Scientist: The target is a DUF4325 domain-containing protein from the Bacteroidota/Chlorobiota group: MLKLIEKYNTTHLSTRTHAKQVFDDLMSLEPSKQVLDFTGIEFSSRSFMVQLYAMLASQHSQARFSNMNDQVEQMYRLALNAYNKPAAFQVSVDIGNAPRVMVLS

The starting binder is a nanobody: QVQLVESGGGLVQAGDSLTLSCAASGRLLFVYYLGWFRQHPGKEREFVASISYVSEKTYYADSVKGRFTISRDDVKNMVYLQMNSLKPEDTAVYYCAASTRSASPYDPEGYAYWGQGTQVTVSS

Backbone model:
Amino acid sequence: MLKLIEKYNTTHLSTRTHAKQVFDDLMSLEPSKQVLDFTGIEFSSRSFMVQLYAMLASQHSQARFSNMNDQVEQMYRLALNAYNKPAAFQVSVDIGNAPRVMVLS
Amino acid sequence: QVQLVESGGGLVQAGDSLTLSCAASGRLLFVYYLGWFRQHPGKEREFVASISYVSEKTYYADSVKGRFTISRDDVKNMVYLQMNSLKPEDTAVYYCAASTRSASPYDPEGYAYWGQGTQVTVSS
């Protein structure tokens, strides 16, 4: 189990860089012990949670989250929803011949 | 991609206690709620209790509030339903379920993954 407040001595999780540190530290644990404990964490930014969730989900991680307060849980739900949305833009433009699929940057 | 296996059902007498267990495995990162539903003979599944997977928030049907307690073990990926003061009307097949969407914790249609069910029978 990785106890975030004890490991990082902060109540606020706000950067993509910090999310990558949390990911690396969590992955260093045995899979059966890969639990992130949010006890005492008061705040997560959207960018922190979106980054952390995406890294875990893309690796098919068995990691689990626990003890989130309301604010942190809202960011978790946003991250889950963002990850599960279709990533591709599909724009069918009828320019006389065939539709084109455009990817916007 | 979420697997749920219930255990702990059985035959008990009115007033007894019983603990149901649900072993969860698979892609738990995608889970919003883990919950218990029950199905009386000839009826549709009804909500019993749920817990937010990532927080401590719990939700109960009015009919079980104060008698049943949902809890979890994060390390073992277990969800428990402690059932106290059991009544004959609690007789049902109990199902563990997982929601992977931001939906109501009360609505069985919001739960995409279901266990096989465990029978609880409460005699007079």

Where do they meet?

Colleague: Numbering each chain sequentially, the binder's CDR1 lies against target helix residues including Y53, L56, A57, Y76 and L80. CDR2 reaches the target's N67–M68 loop and the acidic D70 and E73, while the framework meets a strand at R64 and S66. All structures and binding changes here come from prediction, not laboratory measurement.

Scientist: The first candidate swaps Y to H at position 32 and Y to N at 33, in CDR1. Y32 rests on target Y76, R77 and L80 and hydrogen-bonds to N81; Y33 bonds to R77. What happens?

Colleague: Computed binding goes down, and the pose is uncertain. Shorter side chains may not reach the helix, though either swap could be responsible.

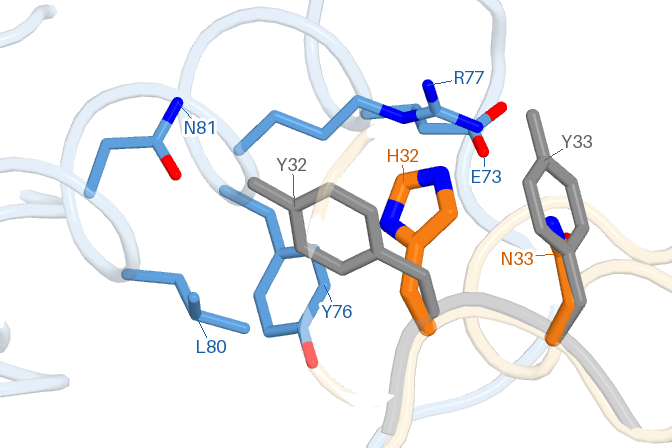
Y to H at 32 and Y to N at 33, overlaid on the earlier pose near target R77, L80 and N81, with old side chains gray, new ones orange and target residues blue. Throughout, dashed lines are the polar contacts of just the one model drawn; the description keeps to bonds found in a majority of the models.

Scientist: What about L to Q at position 29 and S to N at 55? L29 nestles against target Y53, L56, A57 and F65, and S55, in CDR2, hydrogen-bonds to E73.

Colleague: That lowers computed binding, with no reliable pose. A polar amide probably suits L29's hydrophobic patch poorly, but the other swap may contribute.

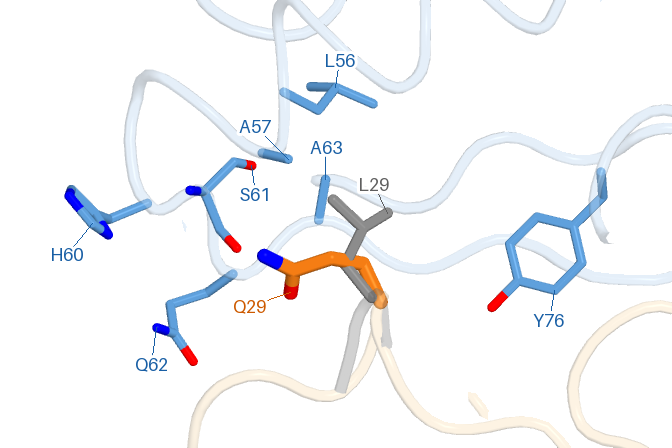
L to Q at 29, overlaid on the earlier pose near target L56, A57 and Y76.

Scientist: And L to I at position 28 with S to F at 52? L28 leans on target R64; S52 hydrogen-bonds to E73.

Colleague: Down goes computed binding, and the binder's placement is doubtful. Phenylalanine has no hydroxyl to offer E73 and may crowd it.

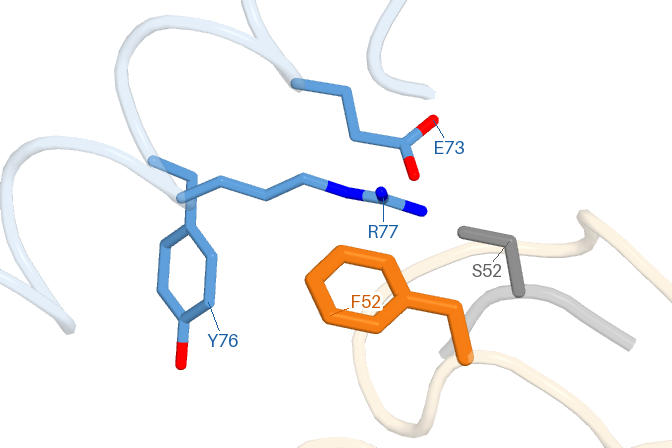
S to F at 52, near target E73, Y76 and R77.

Scientist: Take G to D at position 26 and F to Y at 30, in CDR1. G26 grazes target Q62, and F30 lies against N84.

Colleague: Computed binding falls, without a trustworthy pose. Losing glycine may strain the loop, or the added hydroxyl may fit badly.

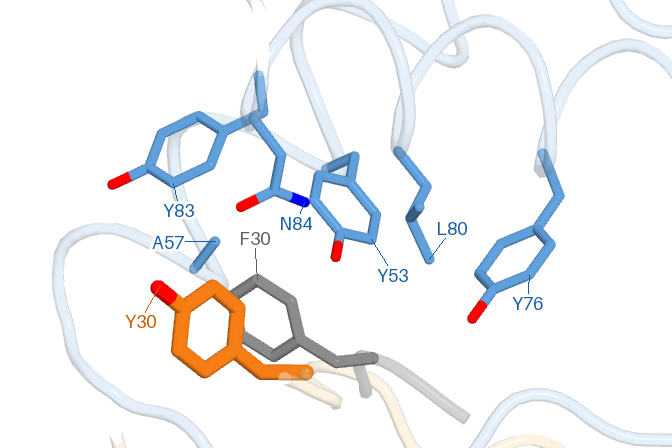
F to Y at 30, near target L80, Y83 and N84.

Scientist: How about R to N at position 27 and E to D at 56? R27 rests on target H60, while E56 brushes N67.

Colleague: Computed binding goes up, making this the best design so far. N27 skims target S61, D56 still brushes N67, and binder L29 gains a backbone hydrogen bond to target Y53. Perhaps CDR1 settles more closely, though neither swap can be credited alone.

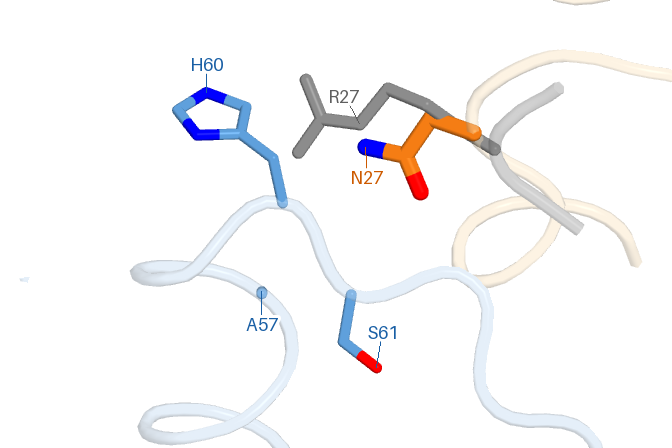
R to N at 27, near target H60 and S61.

Scientist: Keeping those, what about V to Y at position 31 and V to Q at 54? V31 grazes target Y76. V54 sits against F65, M68, E73 and Y76, pairing its backbone with N67 and M68.

Colleague: Computed binding drops sharply, leaving no dependable pose. Both swaps add bulk, and V54's niche may be too snug for glutamine.

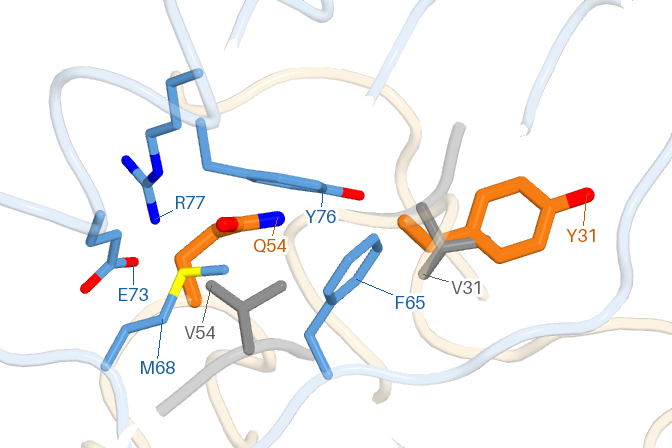
V to Y at 31 and V to Q at 54, overlaid on the earlier pose near target F65, M68 and Y76.

Scientist: Suppose F to W at position 30 joins Y to N at 33. F30 touches target N84, and Y33 bonds to R77.

Colleague: Computed binding declines and the pose is unclear. Asparagine may fall short of R77, or tryptophan may be too large.

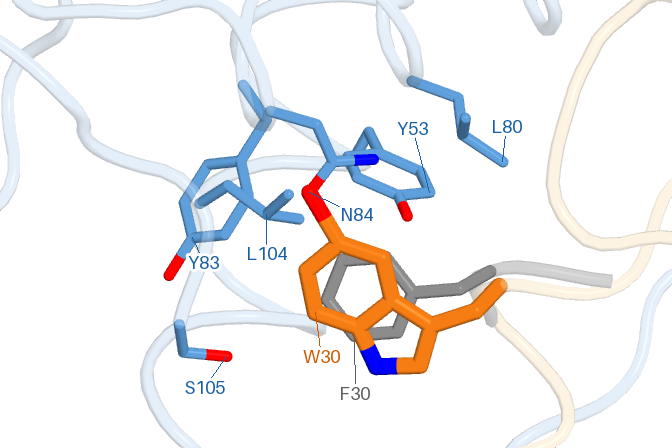
F to W at 30, near target L80, Y83 and N84.

Scientist: And F to Y at position 30 with S to A at 52, changing the residues against target N84 and E73?

Colleague: Computed binding goes far down, with the pose in doubt. Alanine adds no bulk, so the missing hydroxyl may matter, but tyrosine at 30 is equally suspect.

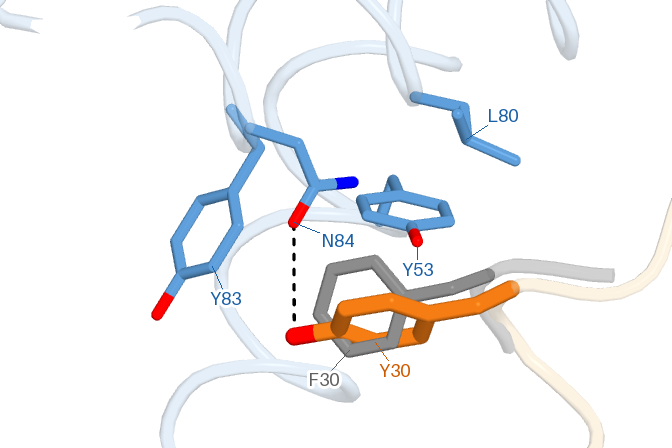
F to Y at 30, near target Y53, L80 and N84.

Scientist: What of N to Q at position 27 and V to L at 31? The old residues only skim target S61 and Y76.

Colleague: Computed binding holds about steady, so neither is kept. Q27 grazes target H60 and L31 grazes Y76. Binder D56 gains a hydrogen bond to target N67's backbone, and binder N77 one to R64, while L29 loses its bond to target Y53 and S52 its bond to E73. These may cancel, which suggests the S52 bond is not indispensable.

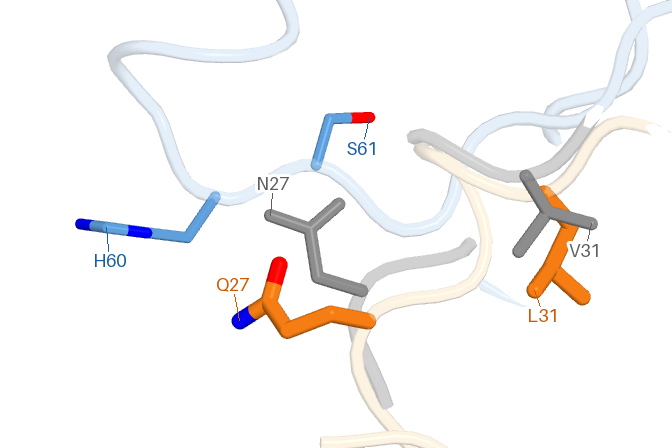
N to Q at 27 and V to L at 31, with target H60 and S61.

Scientist: What does S to W at position 52 do alone, replacing that partner of target E73?

Colleague: It takes computed binding down, and no convincing pose emerges. This swap is solely responsible, probably because a large ring fits poorly where serine meets the helix.

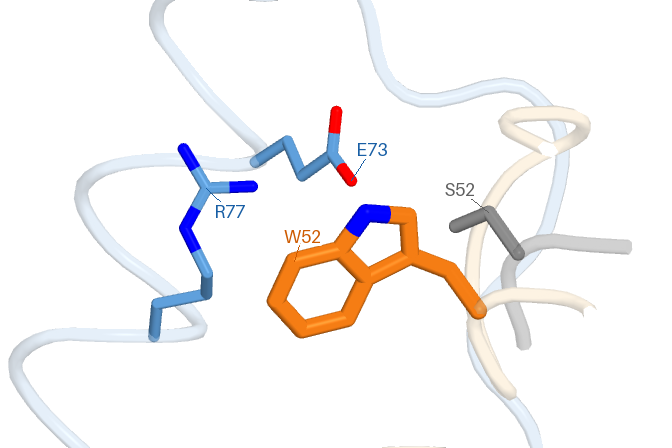
S to W at 52, near target E73 and R77.

Scientist: Consider Y to D at position 33 and V to M at 54. Y33 bonds to target R77; V54 tucks against F65, M68, E73 and Y76.

Colleague: The fall in computed binding is steep, and the pose unreliable. Aspartate complements arginine's charge but may be too short, while methionine may overfill valine's space.

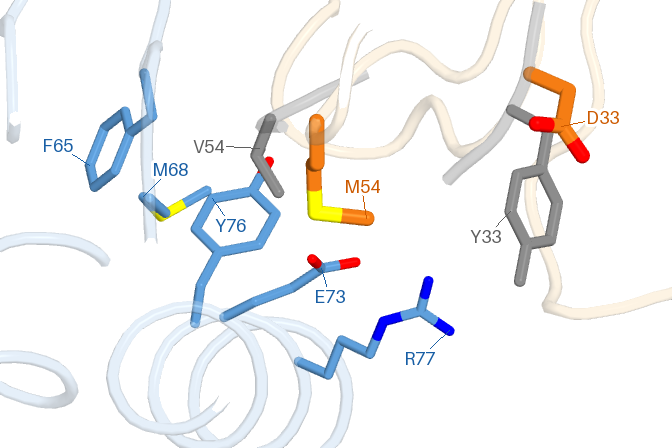
Y to D at 33 and V to M at 54, overlaid with target M68, E73 and R77.

Scientist: And just G to T at position 26, where glycine brushes target Q62?

Colleague: Computed binding plunges, with no secure pose. So faint a contact doesn't explain that. The loop may need a backbone shape that glycine adopts easily, consistent with the earlier aspartate candidate.

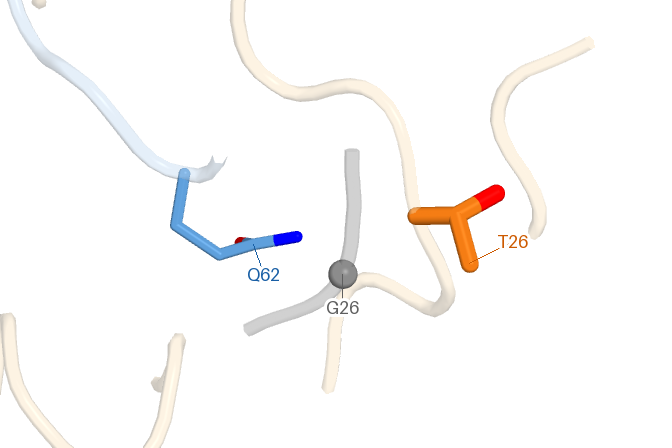
G to T at 26, near target Q62.

Scientist: What about Y to F at position 32 and Y to G at 33? Y32 lies on target R77 and L80, hydrogen-bonding to N81 and R77's backbone. Y33 also bonds to R77.

Colleague: Computed binding goes down, and the placement is uncertain. Both hydroxyls and one ring disappear, plausibly loosening the hold on the helix.

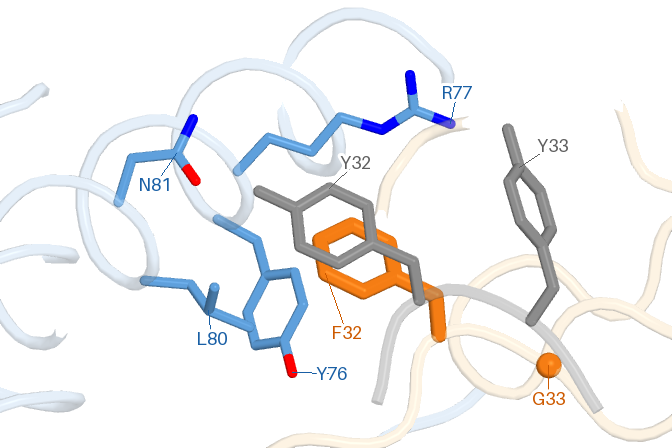
Y to F at 32 and Y to G at 33, near target R77, L80 and N81.

Scientist: Take S to R at position 52 and V to I at 54. S52 bonds to target E73, which V54 touches along with F65, M68 and Y76.

Colleague: There is a large drop in computed binding and no credible pose. Arginine could in principle pair with E73, but both swaps enlarge residues in what seems a tight region.

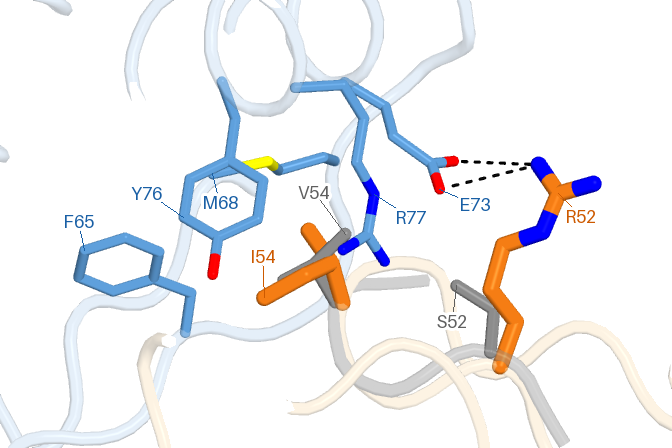
S to R at 52 and V to I at 54, near target F65, M68 and E73.

Scientist: How about Y to N at position 53 alone? This CDR2 tyrosine leans on target R64.

Colleague: Computed binding rises, giving a new best design so far. N53 lightly touches target F65, Y76 and R77. Binder V31 gains a backbone hydrogen bond to Y76, and binder N77 bonds to R64. Removing the ring may let neighboring residues seat better.

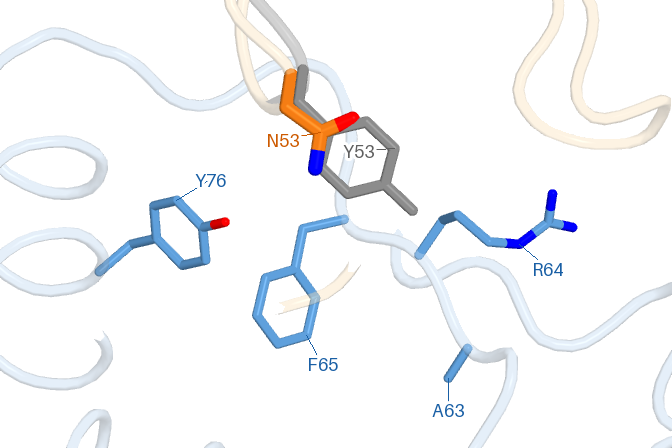
Y to N at 53, near target R64, F65 and Y76.

Scientist: With N53 in place, what about G to E at position 26 and F to L at 30? They border target Q62 and N84, respectively.

Colleague: Computed binding sinks a long way, and the pose is doubtful. Losing glycine could suffice, as with threonine, so leucine's effect stays unknown.

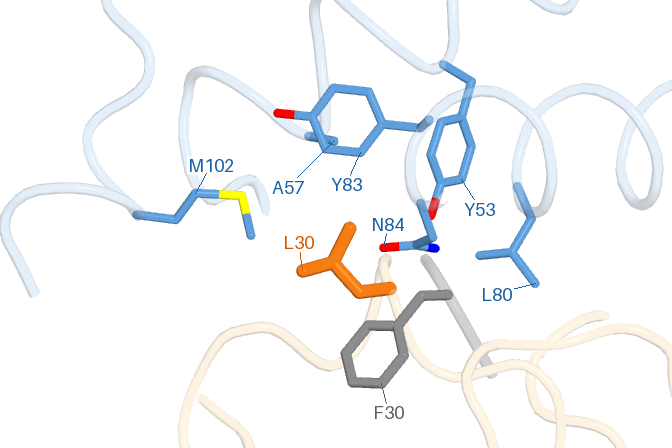
F to L at 30, near target L80, Y83 and N84.

Scientist: And S to Y at position 55 alone, where serine hydrogen-bonds to target E73?

Colleague: That sends computed binding sharply down, with no clear pose. Tyrosine keeps a hydroxyl but holds it much farther out. A very short donor seems preferred, which also fits the asparagine candidate.

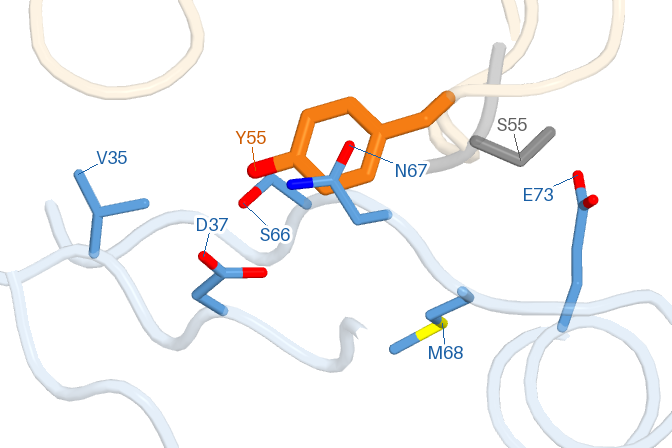
S to Y at 55, overlaid on the earlier pose near target N67, M68 and E73.

Scientist: What about L to R at position 28 and V to I at 31? L28 now grazes target Y76, to which V31's backbone hydrogen-bonds.

Colleague: Computed binding goes up greatly, and both are kept. R28 lies against target R64, and I31 brushes Y76 and L80. Binder R72 gains a hydrogen bond to target F65's backbone, while binder N77 loses its bond to R64. Arginines can stack despite their like charges, and the framework may sit better, but the two swaps' shares can't be separated.

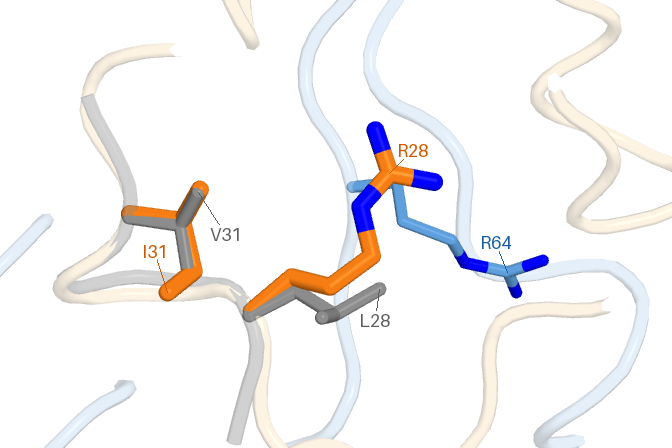
L to R at 28 and V to I at 31, with target R64.

Scientist: Which design is best overall?

Colleague: That one, carrying N27, R28, I31, N53 and D56. Its computed binding is far above the start's, and its interface is predicted with confidence: QVQLVESGGGLVQAGDSLTLSCAASGNRLFIYYLGWFRQHPGKEREFVASISNVSDKTYYADSVKGRFTISRDDVKNMVYLQMNSLKPEDTAVYYCAASTRSASPYDPEGYAYWGQGTQVTVSS

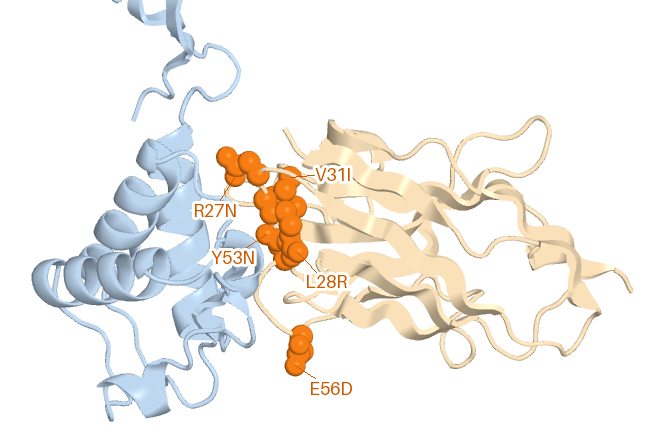
The final complex, target pale blue and binder pale orange, with side chains that differ from the start as orange spheres.

Scientist: So what does this target want?

Colleague: The predictions favor hydrophobic L29 against target Y53, L56, A57 and F65, tyrosines at 32 and 33 along the target's R77–L80 stretch, and compact V54 pairing its backbone with target N67 and M68. Those positions change only in paired swaps, so their individual importance is inferred. Small serines at 52 and 55 serve target E73, K57 forms a salt bridge with target D70, and framework R72 and D74 hold the target's strand from R64 to S66.

Around that core, they favor asparagine over tyrosine at binder position 53, R28 together with I31, and N27 together with D56. They argue against replacing G26 or putting bulky rings at 52 or 55, and give no support for enlarging V54 or shortening the CDR1 tyrosines.